Student: The target is a lipocalin family protein from Nibrella.

Target sequence: MVTGSWQITTITASPAVTTSLGDVTDVISIYQQVVSPTCIAETQLTFSAAKRATRLSPTSCSSADKVFSWKGGTWTVKRNELVLTIDNDQPGKYFGTLTYTDVSVDGNTMTWKNRIDAGDFDNKPHVFTIKLTRIR

Starting nanobody, with both chains numbered sequentially: QVQLQESGGGLVQAGGSLRLSCAASAAIFSLFTMGWYRQAPGKERAAAAAATPGGRITAADSVKGRFTISRDNAKNTVYLQMNSLKPEDTAVYYCAARFRIPGDIEYWGQGTQVTVSS

Co-folded model of the target and the binder:
């Protein structure tokens, strides 16, 4: 069911992250200060039946406005855990494994979570929930 | 669109010190891990040190004890204090900002040259 093409619609933090800009629950509102809202909303993530993961960014994204630094990789899902293994094909770019938990697909909606341990922000653990909408 | 702006590079004799600075927007500093990477001629870019918004520090073994990363959230600036410099530290040093939510978002500065003469 993860197979298809998707766009990100929301990213929310729980509990809110305390930052110099105030308490943040809506992460998209911060990204709009860094990355064009069109670049975020129109970036397509594709998970193929052949277990390839790809990113298509709109032409409105500059080379500096990437929502995802990687171009491609492989994906698997086991026990509601999505694992992306990013190709080592770009010098100086990230490669390795990205893991998302609590992966759920309900028709045209997918959600995943990133759990961030205490110490990265405000000495509290946070869960970031990413909601995606199917486009194909 | 916000750019990362590095400064502080230059020519220094072996055993000397330099401090690199990288300024970024408040939005980047609010959520992004700031780091320093370096690329020597003919080599791949490699991580040197990083600091999370909450102050967690990592550093590569090759620079531990000599390089210190620090982060001033009030000034939205990250610093790399480089001491006991060696000719092997000669490289272009890049400031980077990274955030792994939702995927892996990264921004890179243009780089600043550090040249260590013997």
């Amino acid at each position: 069911m993860v197979t298809g093409s998707w766009q990100i619609t929301t990213i929310t933090a729980s509990p809110a992250v305390t930052t110099s800009l105030g308490d943040v629950t809506d992460v998209i509102s911060i990204y709009q200060q860094v990355v064009s809202p069109t670049c975020i909303a129109e970036t397509q993530l594709t998970f193929s039946a052949a277990k390839r993961a790809t990113r298509l960014s709109p032409t409105s994204c500059s080379s500096a406005d990437k929502v995802f630094s990687w171009k491609g990789g492989t994906w698997t899902v086991k026990r509601n855990e999505l694992v992306l293994t990013i190709d080592n094909d770009q010098p100086g770019k990230y490669f390795g494994t990205l893991t998302y938990t609590d992966v759920s697909v309900d028709g045209n909606t997918m959600t995943w979570k990133n759990r961030i341990d205490a110490g990265d922000f405000d000495n509290k653990p946070h869960v970031f929930t990413i909601k995606l909408t199917r486009i194909r | 669109q916000v750019q990362l702006q590095e400064s502080g590079g230059g020519l220094v004799q072996a055993g000397g010190s330099l401090r690199l600075s990288c300024a970024a927007s408040a939005a980047i500093f609010s959520l992004f891990t700031m780091g320093w990477y370096r690329q020597a001629p003919g080599k791949e870019r490699a991580a040197a040190a990083a600091a999370t918004p909450g102050g967690r520090i990592t550093a590569a073994d090759s620079v531990k004890g000599r390089f210190t990363i620090s982060r001033d959230n009030a000034k939205n600036t990250v610093y790399l204090q480089m001491n006991s410099l060696k000719p092997e530290d000669t490289a272009v040093y890049y400031c980077a900002a990274r955030f792994r939510i939702p995927g892996d978002i990264e921004y890179w500065g243009q780089g600043t040259q550090v040249t260590v003469s013997s």

Tutor: All structures and binding changes here are computed predictions, not measurements.

Student: Take binder Gly54 to Arg with Arg56 to Gly. Gly54 shares a backbone hydrogen bond with target Asp120, while Arg56 forms a salt bridge with that aspartate and bonds to target Ala118's backbone. Is this variant tighter or looser than the start?

Tutor: Much looser, by prediction. No reliable pose emerges, so there are no new contacts to read. Moving the arginine may break the salt bridge and crowd the glycine's site.

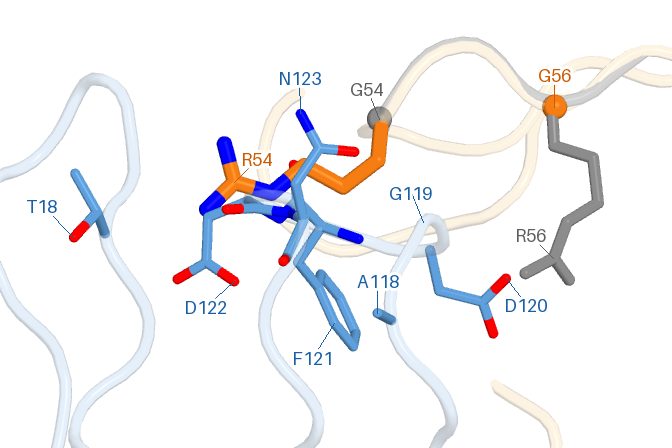
Binder Gly54 to Arg and Arg56 to Gly, laid onto the earlier pose near target Ala118 and Asp120, with old side chains gray, new ones orange and target residues blue. In every panel, a dashed line is a polar contact in that particular model; a bond that most other predictions lack is treated as absent in the text.

Student: Does Arg56 to Ala with Phe99 to Ile make a stronger binder? Arg56 pairs with target Asp120, and Phe99 rests against target Val27, Tyr31 and Phe121.

Tutor: No, it is predicted to be far weaker, and its placement is uncertain. Losing both a charge pair and a broad aromatic surface probably removes too much support.

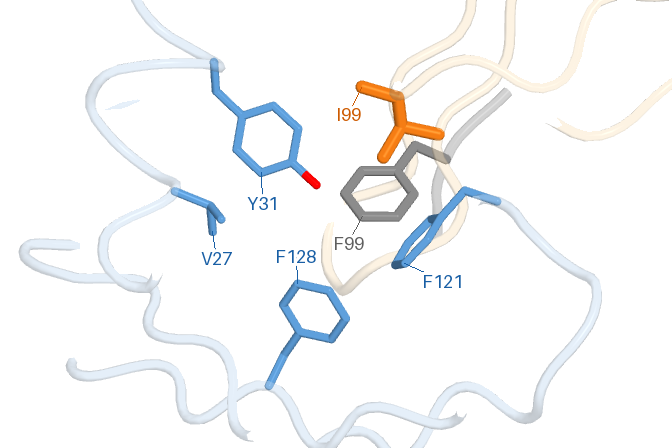
Binder Phe99 to Ile beside target Val27, Tyr31 and Phe121.

Student: Is binding preserved with binder Ser30 to Asn and Pro102 to Thr? The serine touches target Thr19 and Leu21. The proline sits among target Ile8, Ile11, Tyr31, Phe68 and Ile130, its backbone bonded to target Tyr100.

Tutor: No, predicted binding is reduced. Asn30 gains a hydrogen bond to target Ser20's backbone, but Thr102 keeps only the backbone bond. A polar hydroxyl likely suits that greasy pocket poorly.

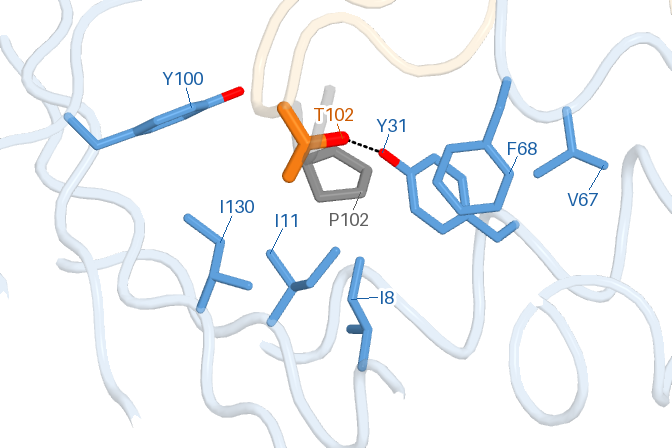
Binder Pro102 to Thr among target Ile8, Ile11, Tyr31 and Ile130.

Student: Would I regret ordering binder Pro53 to His with Arg98 to Tyr? The originals touch target Phe121 and Tyr94, respectively.

Tutor: Probably; modelled binding gets worse. His53 still meets target Phe121, but Tyr98 finds no lasting partner, and the binder's CDR1 loop loses contacts. Either loss could contribute.

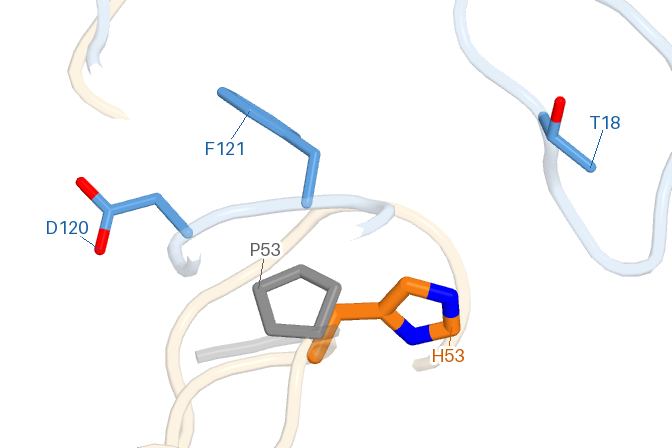
Binder Pro53 to His near target Asp120 and Phe121.

Student: Binder Gly54 bonds to target Asp120, and binder Ile105 lies against target Tyr31 and Val67. Is Gly54 to Tyr with Ile105 to Gln tighter or looser?

Tutor: Far looser in the prediction, with no dependable pose. Bulk at a close backbone approach and a polar amide on a hydrophobic patch are both plausible causes.

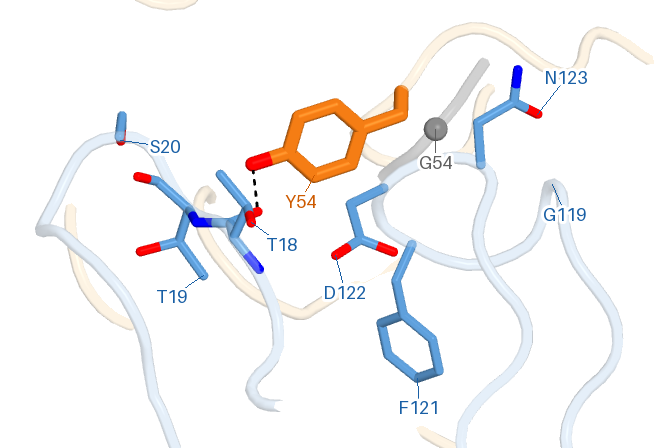
Binder Gly54 to Tyr near target Gly119, Phe121 and Asp122.

Student: Is Gly103 to Leu with Glu106 to Val a stronger binder? Gly103 only grazes target Phe68 and Tyr100. Glu106 touches target Ser69 and forms a salt bridge with target Lys93.

Tutor: Yes, it is predicted to be stronger, and becomes the current lead. Leu103 reaches target Leu45, Phe68 and Trp70, while Val106 makes a backbone hydrogen bond with target Val67. Filling hydrophobic space and pairing backbones apparently outweigh the lost salt bridge.

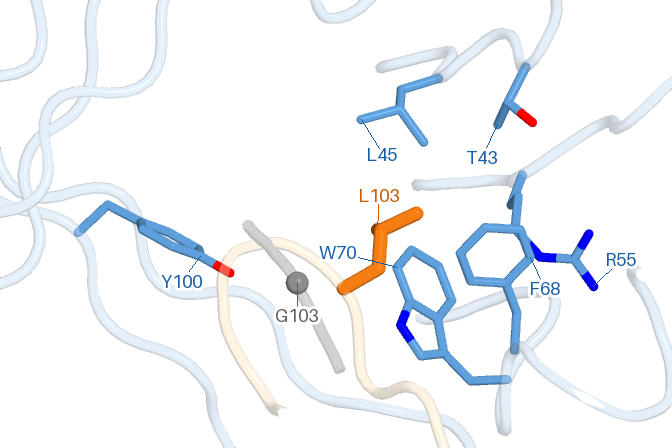
Binder Gly103 to Leu beside target Leu45, Phe68 and Trp70.

Student: In this lead, binder Ala27 touches target Gln33, and binder Leu31 touches target Ile30 and Phe121. Does binding survive Ala27 to Gln with Leu31 to Trp?

Tutor: It is computed to decline. Trp31 adds target Thr19 and Val24, but Gln27 hardly engages, and binder Phe99 and Tyr107 lose some packing. The large indole may push its neighbours out of position.

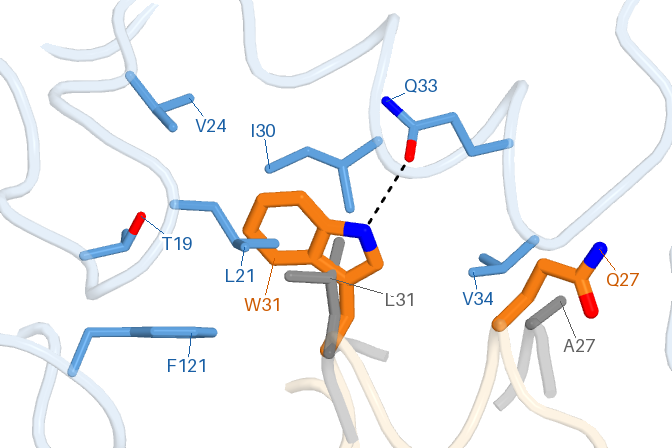
Binder Leu31 to Trp and Ala27 to Gln near target Ile30, Gln33 and Phe121, with the old binder laid onto the new pose.

Student: Would I regret binder Leu31 to Val with Tyr107 to Asp? The leucine meets target Ile30 and Phe121; the tyrosine covers target Val34 and Val67 and bonds to the former's backbone.

Tutor: Probably, since predicted binding worsens. Val31 trades target Phe121 for Thr19, and Asp107 retains only packing against target Val34. Shorter side chains, one of them charged, likely cover these nonpolar surfaces less well.

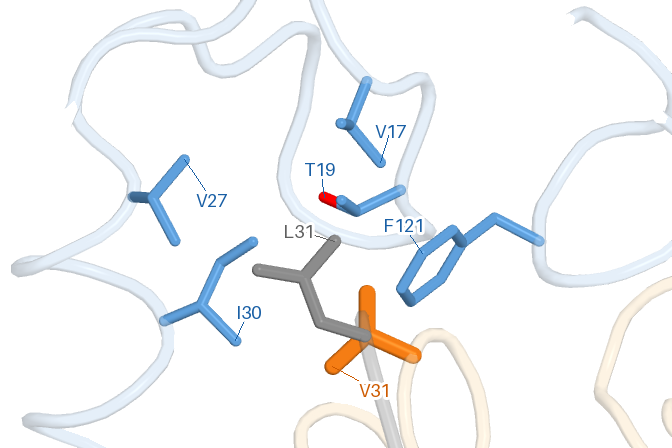
Binder Leu31 to Val near target Thr19, Ile30 and Phe121.

Student: Is binder Ile28 to Leu with Gly54 to Arg tighter or looser than the current lead? Ile28 touches target Val34, and Gly54 pairs with the backbone of target Asp120 and Phe121.

Tutor: Looser, as modelled. Leu28 keeps its partner, but Arg54 leans on target Phe121 and Asp122 without those backbone bonds, and the pose shifts. Glycine may permit an approach that larger residues prevent.

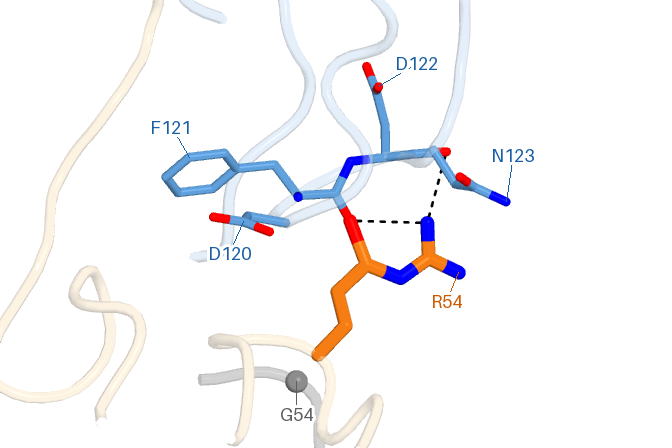
Binder Gly54 to Arg near target Asp120, Phe121 and Asp122, with the old binder laid onto the new pose.

Student: Does Arg56 to Gly with Arg100 to Ile give a stronger binder? Arg56 holds target Ala118 and Asp120, while Arg100 just brushes target Leu98 and Tyr100.

Tutor: No, the prediction is much weaker binding. Neither new residue makes much contact. The vanished salt bridge and hydrogen bond at binder position 56 are the likelier cause, though this pair cannot establish that.

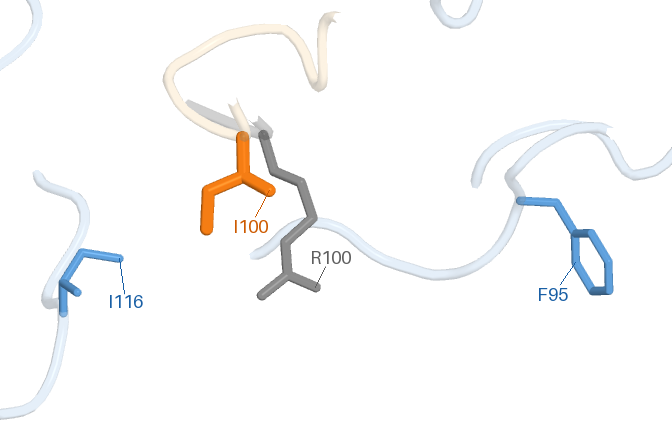
Binder Arg100 to Ile near target Phe95 and Ile116.

Student: Is binding preserved with binder Pro102 to Val and Ile105 to Leu? The proline contacts target Ile11, Tyr31, Trp112, Ile130 and Tyr100, hydrogen-bonding to the last. The isoleucine contacts target Tyr31, Val67 and Phe68.

Tutor: Preserved and improved, in the prediction, so this becomes the current lead. Val102 adds target Ile8 and bonds through its backbone to target Tyr31, while Leu105 reaches target Val35. Binder Ile101 gains backbone bonds to target Tyr100 and Asn114. The loop may settle better while staying hydrophobic.

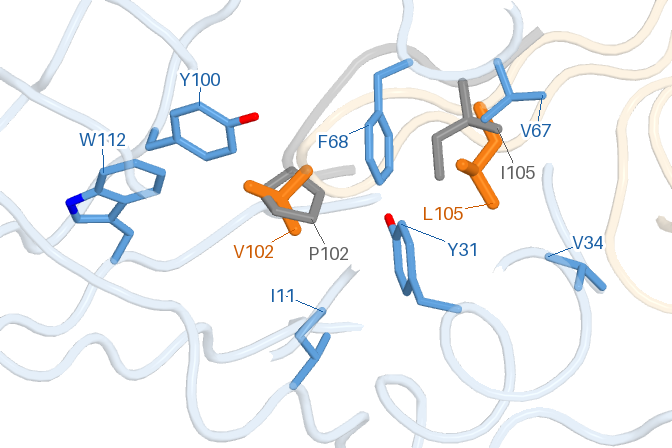
Binder Pro102 to Val and Ile105 to Leu among target Ile11, Tyr31, Phe68 and Trp112.

Student: Would I regret binder Arg56 to His with Leu105 to Phe? The arginine meets target Gly119 and Asp120; the leucine meets target Tyr31, Val35 and Phe68.

Tutor: Probably; binding is expected to fall. Phe105 adds target Val34 and Val67, but His56 offers target Asp120 a hydrogen bond in place of a salt bridge. Extra packing may not compensate for a shorter, mostly neutral histidine.

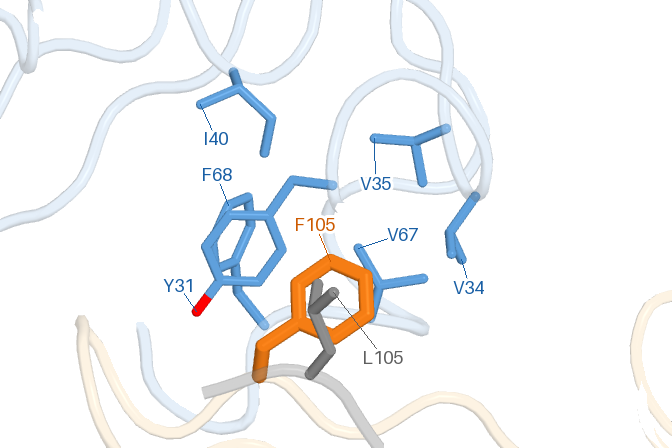
Binder Leu105 to Phe among target Tyr31, Val35 and Phe68.

Student: Tighter or looser with binder Val102 to Pro and Leu103 to Phe? The valine sits among target Ile8, Ile11, Trp112 and Ile130; the leucine among target Ile8, Leu45, Arg55, Phe68 and Trp70.

Tutor: Looser, by computation. Phe103 misses target Ile8. Pro102 takes back the bond to target Tyr100, and binder Ile101 loses its recently gained backbone bonds while regaining one to target Tyr31. The loop seems to revert to its earlier arrangement.

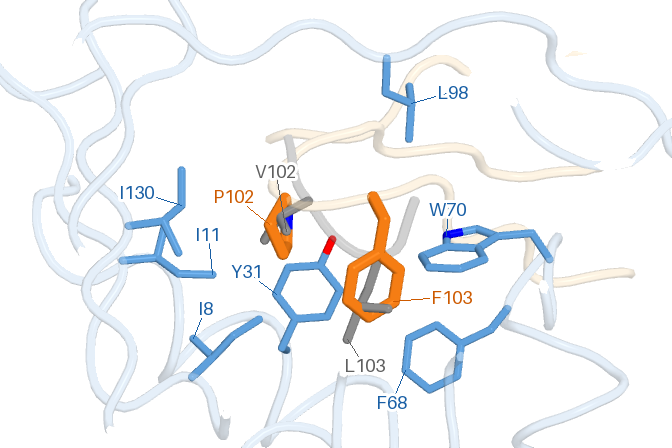
Binder Leu103 to Phe and Val102 to Pro near target Ile8, Phe68 and Trp70.

Student: Is Leu103 to Ile with Leu105 to Ala a stronger binder? Leu103 extends to target Leu45, Arg55 and Trp70, and Leu105 covers target Tyr31, Val35 and Phe68.

Tutor: No, it is modelled as far weaker. Ile103 keeps packing only with target Ile8 and Phe68, and Ala105 only with target Val67. Both gain backbone bonds, but these apparently cannot replace the leucines' reach.

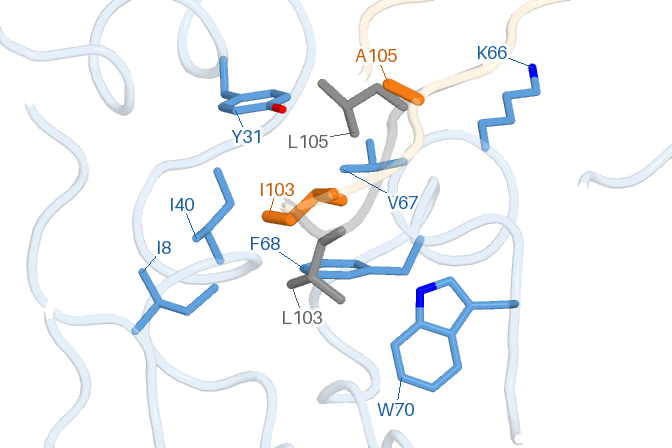
Binder Leu103 to Ile and Leu105 to Ala near target Tyr31, Val67, Phe68 and Trp70.

Student: Does binding hold with binder Phe99 to Tyr and Val102 to Ile? Phe99 touches target Val27, Ile30, Tyr31 and Phe121. Val102 occupies the pocket by target Ile11 and bonds to target Tyr31.

Tutor: No, predicted binding drops sharply. Tyr99 loses target Val27 and Ile30, and Ile102 stays in the pocket without the backbone bond. These sites may have little room for an added hydroxyl or carbon.

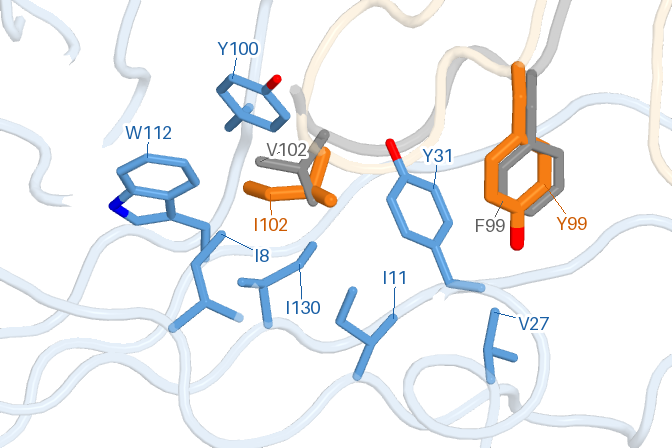
Binder Val102 to Ile and Phe99 to Tyr near target Ile11, Val27 and Tyr31.

Student: Would I regret binder Ala27 to Val, Asp104 to Asn and Tyr107 to Phe? Ala27 now skims target Gln33, Asp104 has backbone bonds with target Ser69, and Tyr107 covers target Val34 and Val67, bonding to the former.

Tutor: No, predicted binding improves, making this the current lead. Binder Val27 meets target Ile30 and Val34, Asn104 keeps the backbone bonds and adds target Leu98, and Phe107 retains the packing without the hydrogen bond. Lower polarity plausibly suits these surroundings, though no single replacement can take the credit.

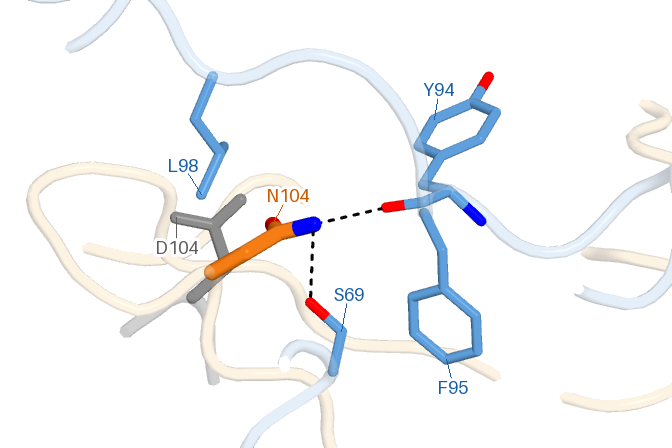
Binder Asp104 to Asn near target Ser69 and Leu98.

Student: Is binder Phe99 to Ile with Leu103 to Ile tighter or looser? Phe99 spans target Val27, Ile30, Tyr31 and Phe121; Leu103 contacts target Ile8, Ile40, Leu45, Arg55, Phe68 and Trp70.

Tutor: The prediction is looser. Ile99 keeps only target Tyr31, and Ile103 again falls short of target Leu45 and Trp70. Shape seems to matter here as well as hydrophobicity.

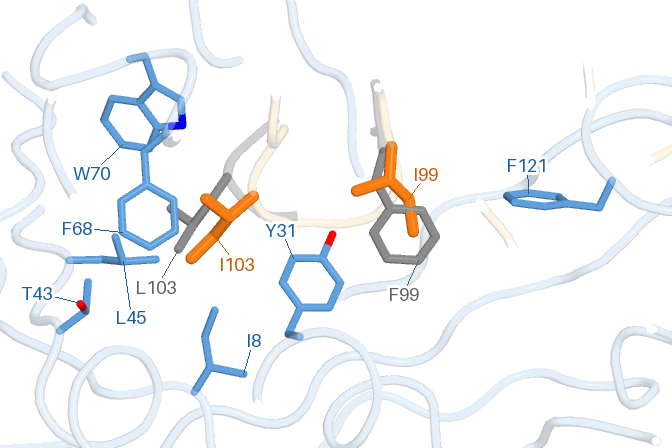
Binder Leu103 to Ile and Phe99 to Ile near target Tyr31, Leu45, Trp70 and Phe121.

Student: Is Arg56 to Met with Asn104 to Trp a stronger binder? Arg56 engages target Ala118, Gly119 and Asp120; Asn104 engages target Ser69 and Leu98.

Tutor: No, it is expected to be weaker. Trp104 adds target Tyr94 but loses a bond to target Ser69, and Met56 touches only target Gly119. Methionine offers length without charge, which may explain part of the loss.

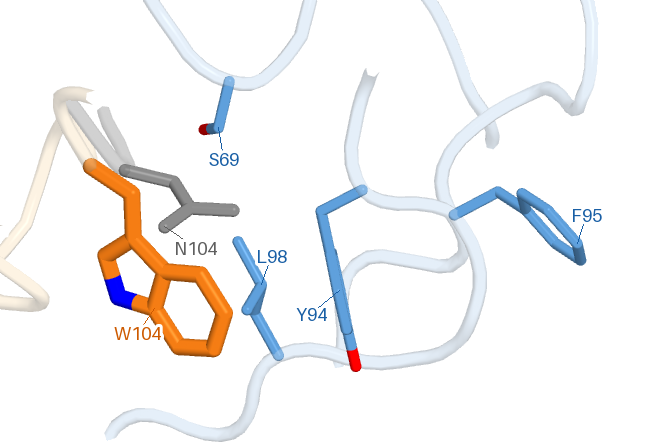
Binder Asn104 to Trp near target Ser69, Tyr94 and Leu98.

Student: Which design comes out best overall?

Tutor: The current lead, carrying Ala27 to Val, Pro102 to Val, Gly103 to Leu, Asp104 to Asn, Ile105 to Leu, Glu106 to Val and Tyr107 to Phe. It is predicted to bind far better than the start, with a confidently modelled interface.

Its sequence: QVQLQESGGGLVQAGGSLRLSCAASAVIFSLFTMGWYRQAPGKERAAAAAATPGGRITAADSVKGRFTISRDNAKNTVYLQMNSLKPEDTAVYYCAARFRIVLNLVFWGQGTQVTVSS

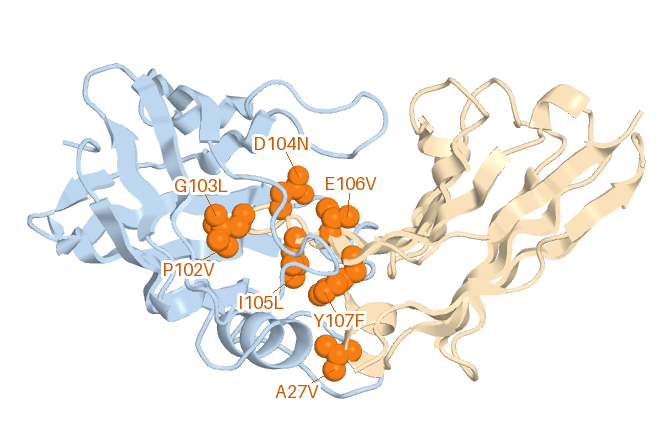
The final complex, with the target pale blue, the binder pale orange and side chains that differ from the start as orange spheres.

Student: What does this target want from a binder?

Tutor: The predictions favor a hydrophobic, closely fitted CDR3 loop: Phe99 against the target's helix, Val102 in the pocket by target Ile11 and Trp112, Leu103 reaching target Leu45 and Trp70, and Leu105 and Phe107 covering nearby target valines. Binder Ile101, Asn104 and Val106 add backbone hydrogen bonds.

Elsewhere on the binder, they favor modest nonpolar side chains at 27 and 31, glycine at 54 for backbone pairing, and arginine at 56 facing target Asp120. They disfavor losing that charge, adding bulk at 54, putting polar groups at 99, 102 or 105, and assuming that similar hydrophobic residues are interchangeable. Every variant combines replacements, so each single-position preference remains an inference.